# Nanobody variants against a STAS domain-containing protein

Target, a STAS domain-containing protein from Actinomycetes: MGLAGARGVVRLVNTSGRGVLCLAGDVTEQVVAEFHTDHGREPHPVDAVDAGSVTAPSPAALDLVLDHLDAAARQGRVITVRRSPAVVRLLATARRT

Starting nanobody, numbered sequentially along the chain: QVQLVESGGALVQPGGSLRLSCAASGFILIISSTRWYRQAPGKEREWVAGILDGFGFTKYEDSVKGRFTISRDDARNTVYLQMNSLKPEDTAVYYCAKQVLDVEITHAKYWGQGTQVTVSS

In silico complex, binder last:
């Protein structure tokens, strides 16, 4: 089945003392659920979100990003977000609410 | 500027129901999430429920799951929290908050002023 090989990933990485939430590929609800199984549902401290390689963000993926941005902001962190063309397109269409 | 106004808080008996409203005005937004929080006297503010506006994705804190339902009326730009089977431990000031991520990668969070829910026999 296509899920086994195609999937997105969500990872927490530490680069030189800087925490980054990395998302890539087809980030489905299942991918987000697996991330929560591995790391818990509470957002982790991050200084950036790197979604630059995301090809398909789900609503669960967007909610995950917003949770981490909120947590970082509550800690007074300056947050950077890298976006892919797919993420930019989704953000543009959601503007019509 | 975004303004949020909560309403619907009241005094109810245990087992009763209330619907809280969070009406938003003053902005048109791209990605936003509306979340309900509550704060009981002497306790820290805690998250209760959330909805990703425009997408219908919802999530709940474990102690309210099955009893509370968050929903949105897009036409009125209002998020609701339907609270059923209320218990005395649900007594708190309820706040809605809206966080946004616009296309220019800015993140902002806005809070309402709160509405009091009291559950007592």
């Amino acid at each position: 089945m296509g899920l086994a090989g195609a999937r997105g990933v969500v990872r927490l990485v530490n680069t030189s003392g800087r925490g980054v939430l990395c998302l890539a590929g087809d980030v489905t609800e299942q991918v987000v659920a697996e991330f929560h199984t591995d790391h818990g549902r509470e957002p982790h401290p991050v200084d950036a979100v790197d979604a630059g390689s995301v090809t398909a963000p789900s609503p669960a993926a967007l909610d995950l990003v917003l949770d981490h941005l909120d947590a970082a902001a509550r800690q007074g962190r300056v947050i950077t977000v890298r976006r892919s063309p797919a993420v930019v397109r989704l953000l543009a269409t959601a503007r019509r609410t | 500027q975004v303004q949020l106004v909560e309403s619907g808080g009241a005094l109810v008996q245990p087992g009763g129901s209330l619907r809280l409203s969070c009406a938003a005005s003053g902005f048109i937004l791209i990605i936003s999430s509306t979340r309900w929080y509550r704060q009981a006297p002497g306790k820290e503010r805690e998250w209760v429920a959330g909805i990703l506006d425009g997408f219908g994705f919802t999530k709940y804190e474990d102690s309210v799951k099955g009893r509370f339902t968050i929903s949105r009326d897009d036409a009125r730009n209002t998020v609701y929290l339907q609270m059923n089977s209320l218990k005395p431990e649900d007594t708190a000031v309820y706040y809605c908050a809206k966080q946004v991520l616009d296309v220019e990668i800015t993140h902002a969070k806005y809070w309402g002023q709160g509405t009091q829910v009291t559950v007592s026999s």

All structures and binding changes were computed, not measured, and reflect how a structure prediction model rated each variant's interface.

1. The first candidate carried I31D in CDR1, replacing an isoleucine that rested against target L91 and A94. It was predicted to bind more weakly than the starting design, which remained the current lead. No reliable pose emerged, but a charged carboxylate probably suits this nonpolar patch of helix poorly.

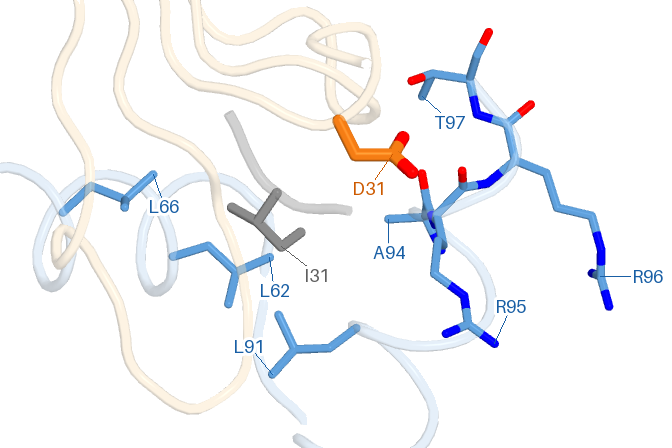
I31D laid onto the earlier pose near target L91 and A94, with the old side chain gray, the new one orange and target residues blue. The close-ups each come from a single predicted structure, whose polar contacts are dashed; a bond that most other predictions lack is treated as absent in the text.

2. F55D and F57N changed CDR2, where F55 touched target P59, L62, L90 and A94, and F57 met target A60 and D63. Predicted binding weakened, and the pair was dropped. The complex could not be modelled with confidence; losing aromatic cover over these helices is a plausible cause, though neither mutation can be blamed individually.

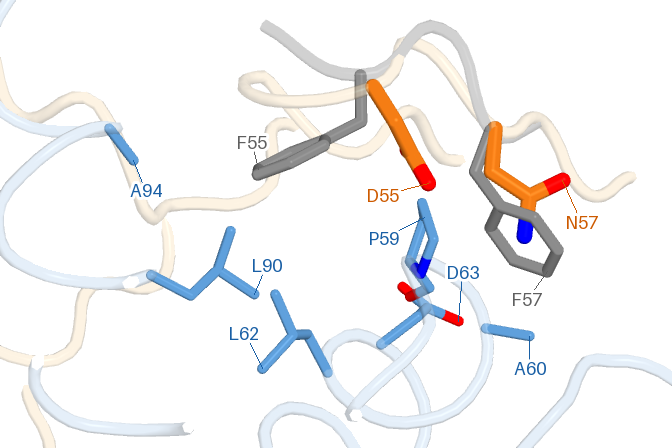
F55D and F57N laid onto the earlier pose beside target P59, A60, L62, D63, L90 and A94.

3. V103Y enlarged a CDR3 valine that contacted target L91 and hydrogen-bonded through its backbone to target R83. Predicted binding was essentially unchanged, so valine stayed. Tyrosine kept the hydrogen bond and lay against target A92 instead. A backbone interaction can survive a change of side chain, which may explain the tolerance.

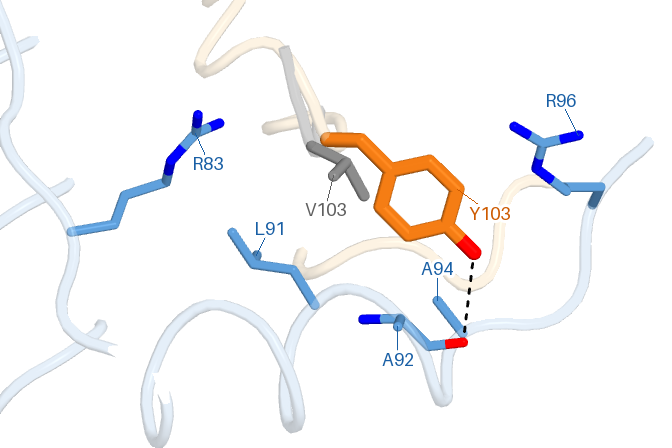
V103Y near target R83, L91 and A92.

4. I105G removed a CDR3 side chain that leaned on target loop residues V81 and R83. This candidate was predicted to bind more tightly and became the current lead. G105 formed a backbone-to-backbone hydrogen bond with target V81, which binder L101 now also touched. Removing bulk probably let CDR3 settle closer to the loop.

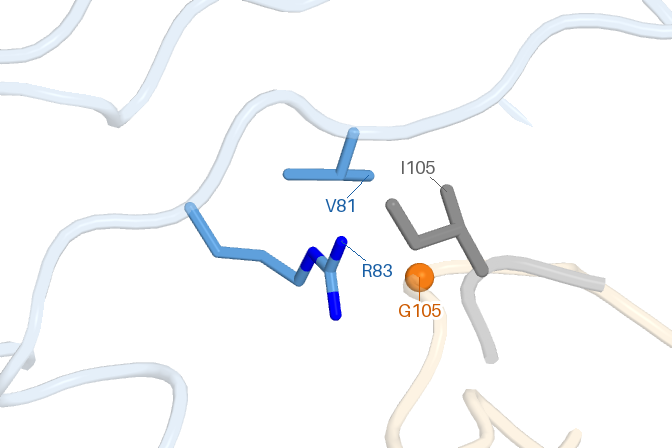
I105G beside target V81 and R83.

5. I28Q put a polar amide in CDR1, where isoleucine lay along target R95 and R96. The prediction showed no real difference, and the mutation was set aside. Glutamine only grazed target T97, suggesting that the isoleucine's contacts contributed little.

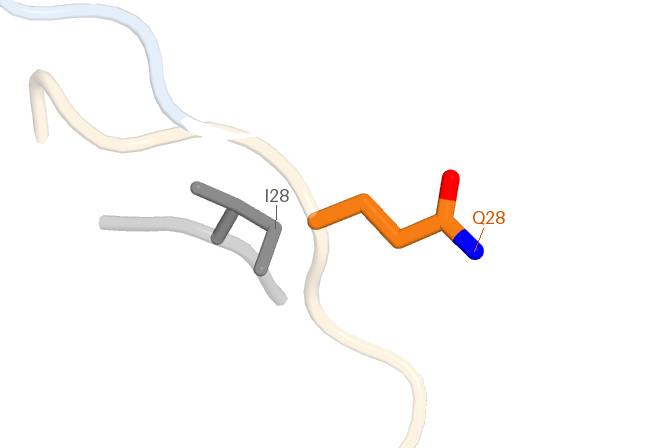
I28Q with the earlier binder laid onto the new pose and no target residue close enough to draw.

6. F55Y and H107Y came together. In the current lead, F55 touched target P59 and L62, while H107 in CDR3 touched target L69. Tighter binding was predicted, and both were carried forward. Y55 kept the same partners, whereas Y107 spread across target L66, L69, D70 and A73 and hydrogen-bonded to D70. Tyrosine's ring and hydroxyl plausibly suit that mixed surface, but this candidate did not separate the two mutations.

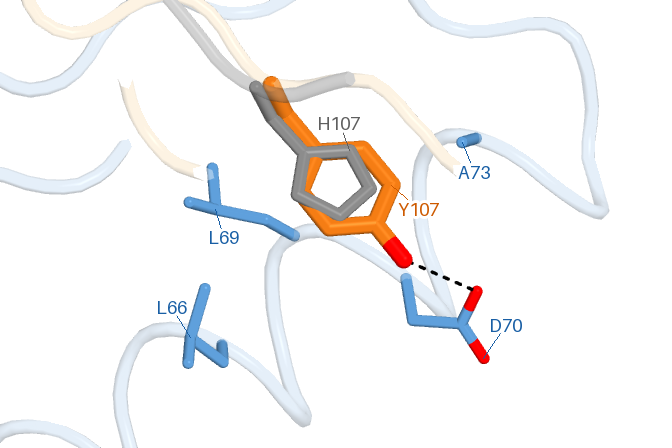
H107Y with target L66, L69, D70 and A73.

7. I28V shortened the CDR1 isoleucine, which now contacted target R96. The candidate was expected to bind about as well as the current lead and was not kept. Valine made only glancing contact with target R95, again suggesting a peripheral position.

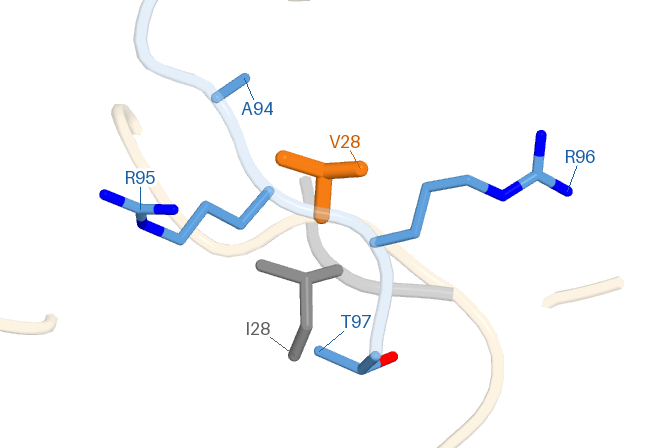
I28V near target A94, R95, R96 and T97.

8. R35K was paired with L52Y. Binder R35 formed salt bridges with target D63 and D67, and L52 in CDR2 sat against target P59 and L62. Computed binding held steady, and neither mutation was adopted. K35 preserved the salt bridges and Y52 the leucine's partners; nearby, binder S33 gained a hydrogen bond to target D63 while binder Y55 lost target L62. Retained charge and similar packing probably account for the result, although opposing effects could have cancelled.

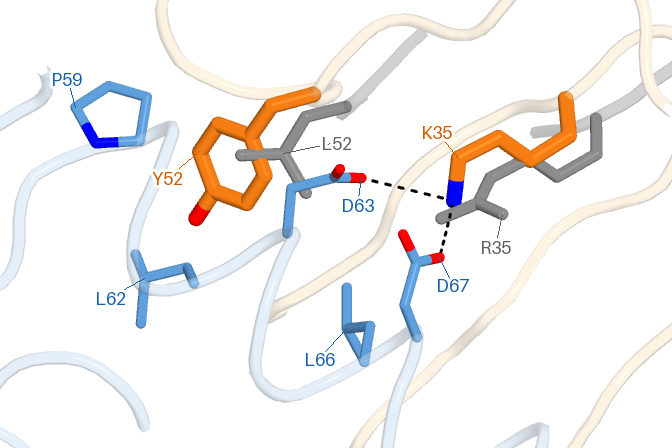
L52Y and R35K beside target P59, L62, D63 and D67.

9. G105I restored isoleucine where glycine's backbone bonded to that of target V81. This candidate was predicted to bind far more weakly, so glycine stayed. I105 contacted target V81 and R83, but the hydrogen bond disappeared, as did the contacts of binder L101 with target V81 and binder Q99 with target D70. The branched side chain seemed to prop CDR3 away from the target.

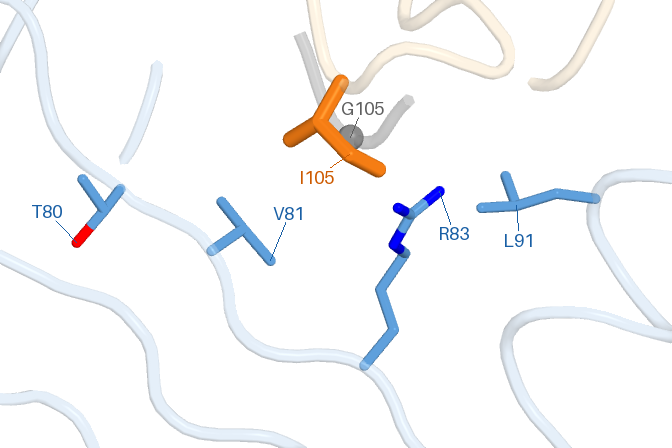
G105I with target T80, V81, R83 and L91.

10. Q99N and E104Q altered CDR3. Q99 touched target D70 and hydrogen-bonded to the backbone of target L66, while E104 only brushed target T80 and R83. Predicted affinity hardly moved, leaving the current lead in place. The shorter N99 scarcely reached its former partners, and Q104 made a backbone hydrogen bond to target R83. Either both changes were minor or one offset the other.

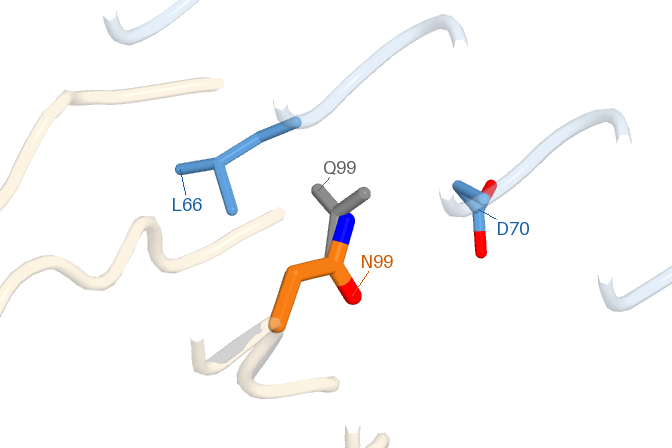
Q99N near target L66 and D70.

11. S32D and F57R introduced opposite charges. S32 had marginal contact with target L66, and F57 covered target P59, A60 and D63. Weaker binding was predicted, and the pair was discarded. R57 kept those partners and added salt bridges to target E29 and D63, but D32 found no stable partner and binder R35 lost its bridge to D63. Arginine may have competed for an acid already in use, or aspartate may have been unfavorable near this acidic helix.

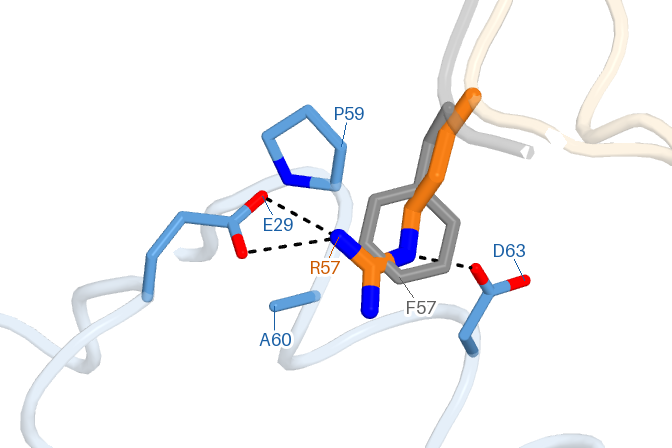
F57R with target E29, P59, A60 and D63.

12. Y107N replaced the tyrosine that spanned target L66, L69, D70 and A73 and hydrogen-bonded to D70. Predicted binding fell sharply, and tyrosine was retained. Of those partners asparagine kept only L69, adding a hydrogen bond to the backbone of target I79, while binder R35 lost its bridge to target D63. This single mutation supported a major role for Y107, probably through its broad coverage of the helix.

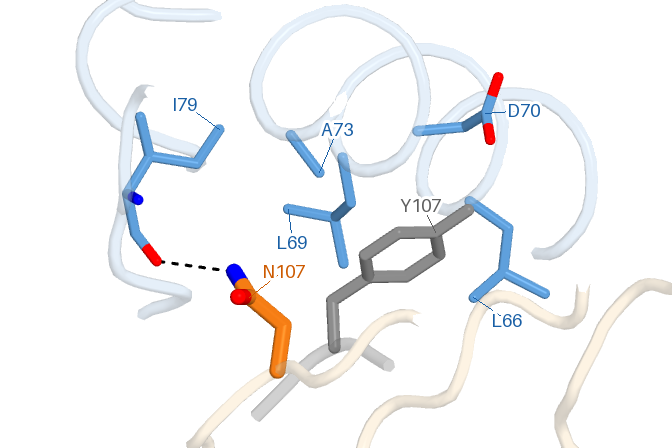
Y107N among target L66, L69, D70, A73 and I79.

13. R35M removed the positive charge that paired with target D63 and D67. The candidate was predicted to bind more weakly and was not taken further. Methionine made no lasting contact with the target. Since lysine had been tolerated alongside L52Y, charge appeared to matter more here than a long side chain alone.

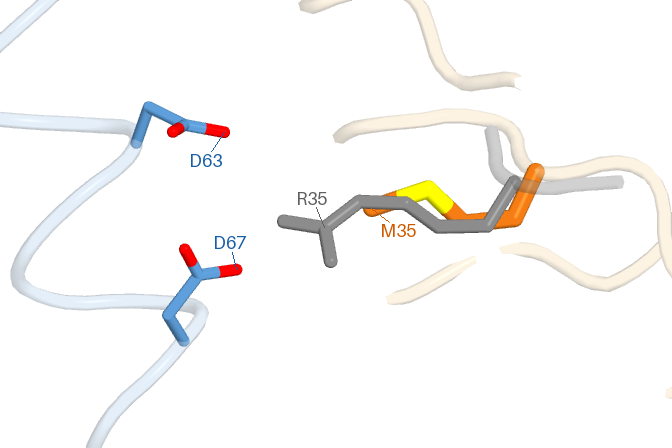
R35M beside target D63 and D67.

14. L52W placed a large indole where leucine met target P59 and L62. Much weaker binding was predicted, so leucine remained. Tryptophan reached target P59, L62, D63 and L66 and hydrogen-bonded to the P59 backbone. However, binder Y55 lost target L62, and binder F57 lost target A60 and D63. The site had accommodated tyrosine alongside R35K, but the larger ring system probably displaced its neighbors too far.

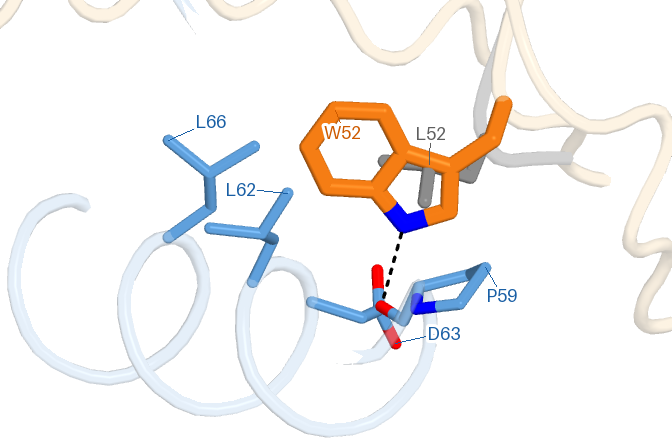
L52W with target P59, L62, D63 and L66.

15. G105A added a methyl group at the glycine whose backbone paired with target V81. Modelled binding was about the same, and the current lead stood. Alanine touched target V81 and R83 without that hydrogen bond, and binder E104 gained a salt bridge to R83. Taken with the isoleucine results, this suggested that small size mattered more than the bond itself.

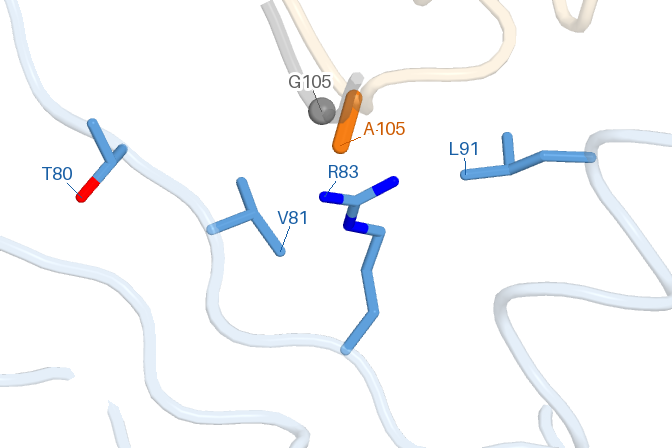
G105A near target T80, V81, R83 and L91.

16. I30G removed a CDR1 side chain that rested on target A94. This candidate was predicted to bind more tightly and became the current lead. Glycine only skimmed target L91, A94 and R95, so the contacts do not explain the gain. Extra backbone freedom may have helped the loop fit.

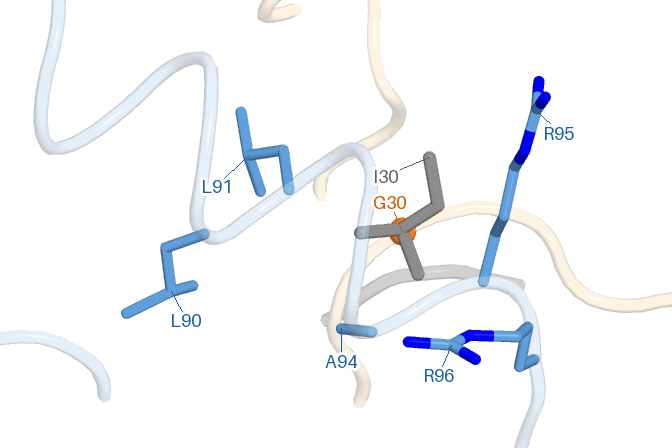
I30G beside target L91, A94 and R95.

The best design combined I30G, F55Y, I105G and H107Y. It had a confidently modelled interface and was predicted to bind far more tightly than the start.

Its sequence: QVQLVESGGALVQPGGSLRLSCAASGFILGISSTRWYRQAPGKEREWVAGILDGYGFTKYEDSVKGRFTISRDDARNTVYLQMNSLKPEDTAVYYCAKQVLDVEGTYAKYWGQGTQVTVSS

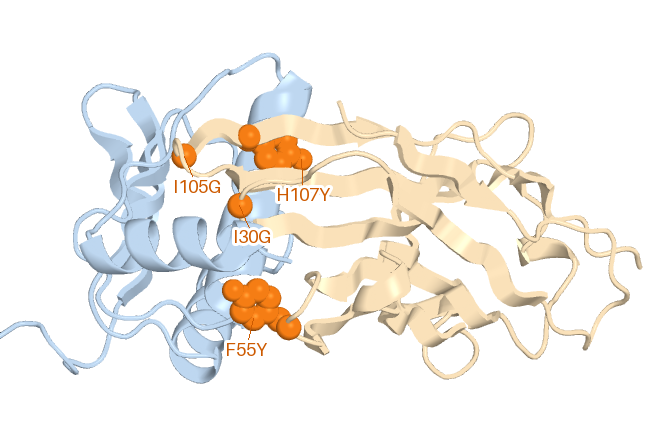
The final complex, with the target pale blue, the binder pale orange and side chains that differ from the start as orange spheres.

For this target, the predictions favor nonpolar coverage of its helices together with positive charges facing its acids. Binder Y107 should span target L66, L69, D70 and A73, with binder K109 pairing with D70. Basic residues at binder positions 35 and 59 complement target D63 and D67. A hydrophobic residue at binder position 31 suits target L62 and L91, while leucine at 52 and aromatics at 55 and 57 cover the helix around target P59. Along the target loop at V81 and R83, the predictions favor close backbone contact from CDR3, with glycine or alanine at binder position 105. Glycine is also preferred to isoleucine at 30, whereas 28 and 103 tolerated the substitutions tried.

In the binder, the predictions disfavor aspartate at 31, loss of charge at 35, tryptophan at 52, small polar residues at both 55 and 57, isoleucine at 105 and asparagine at 107. Added contacts at one position are no sure route to tighter predicted binding, particularly when neighboring residues lose their own.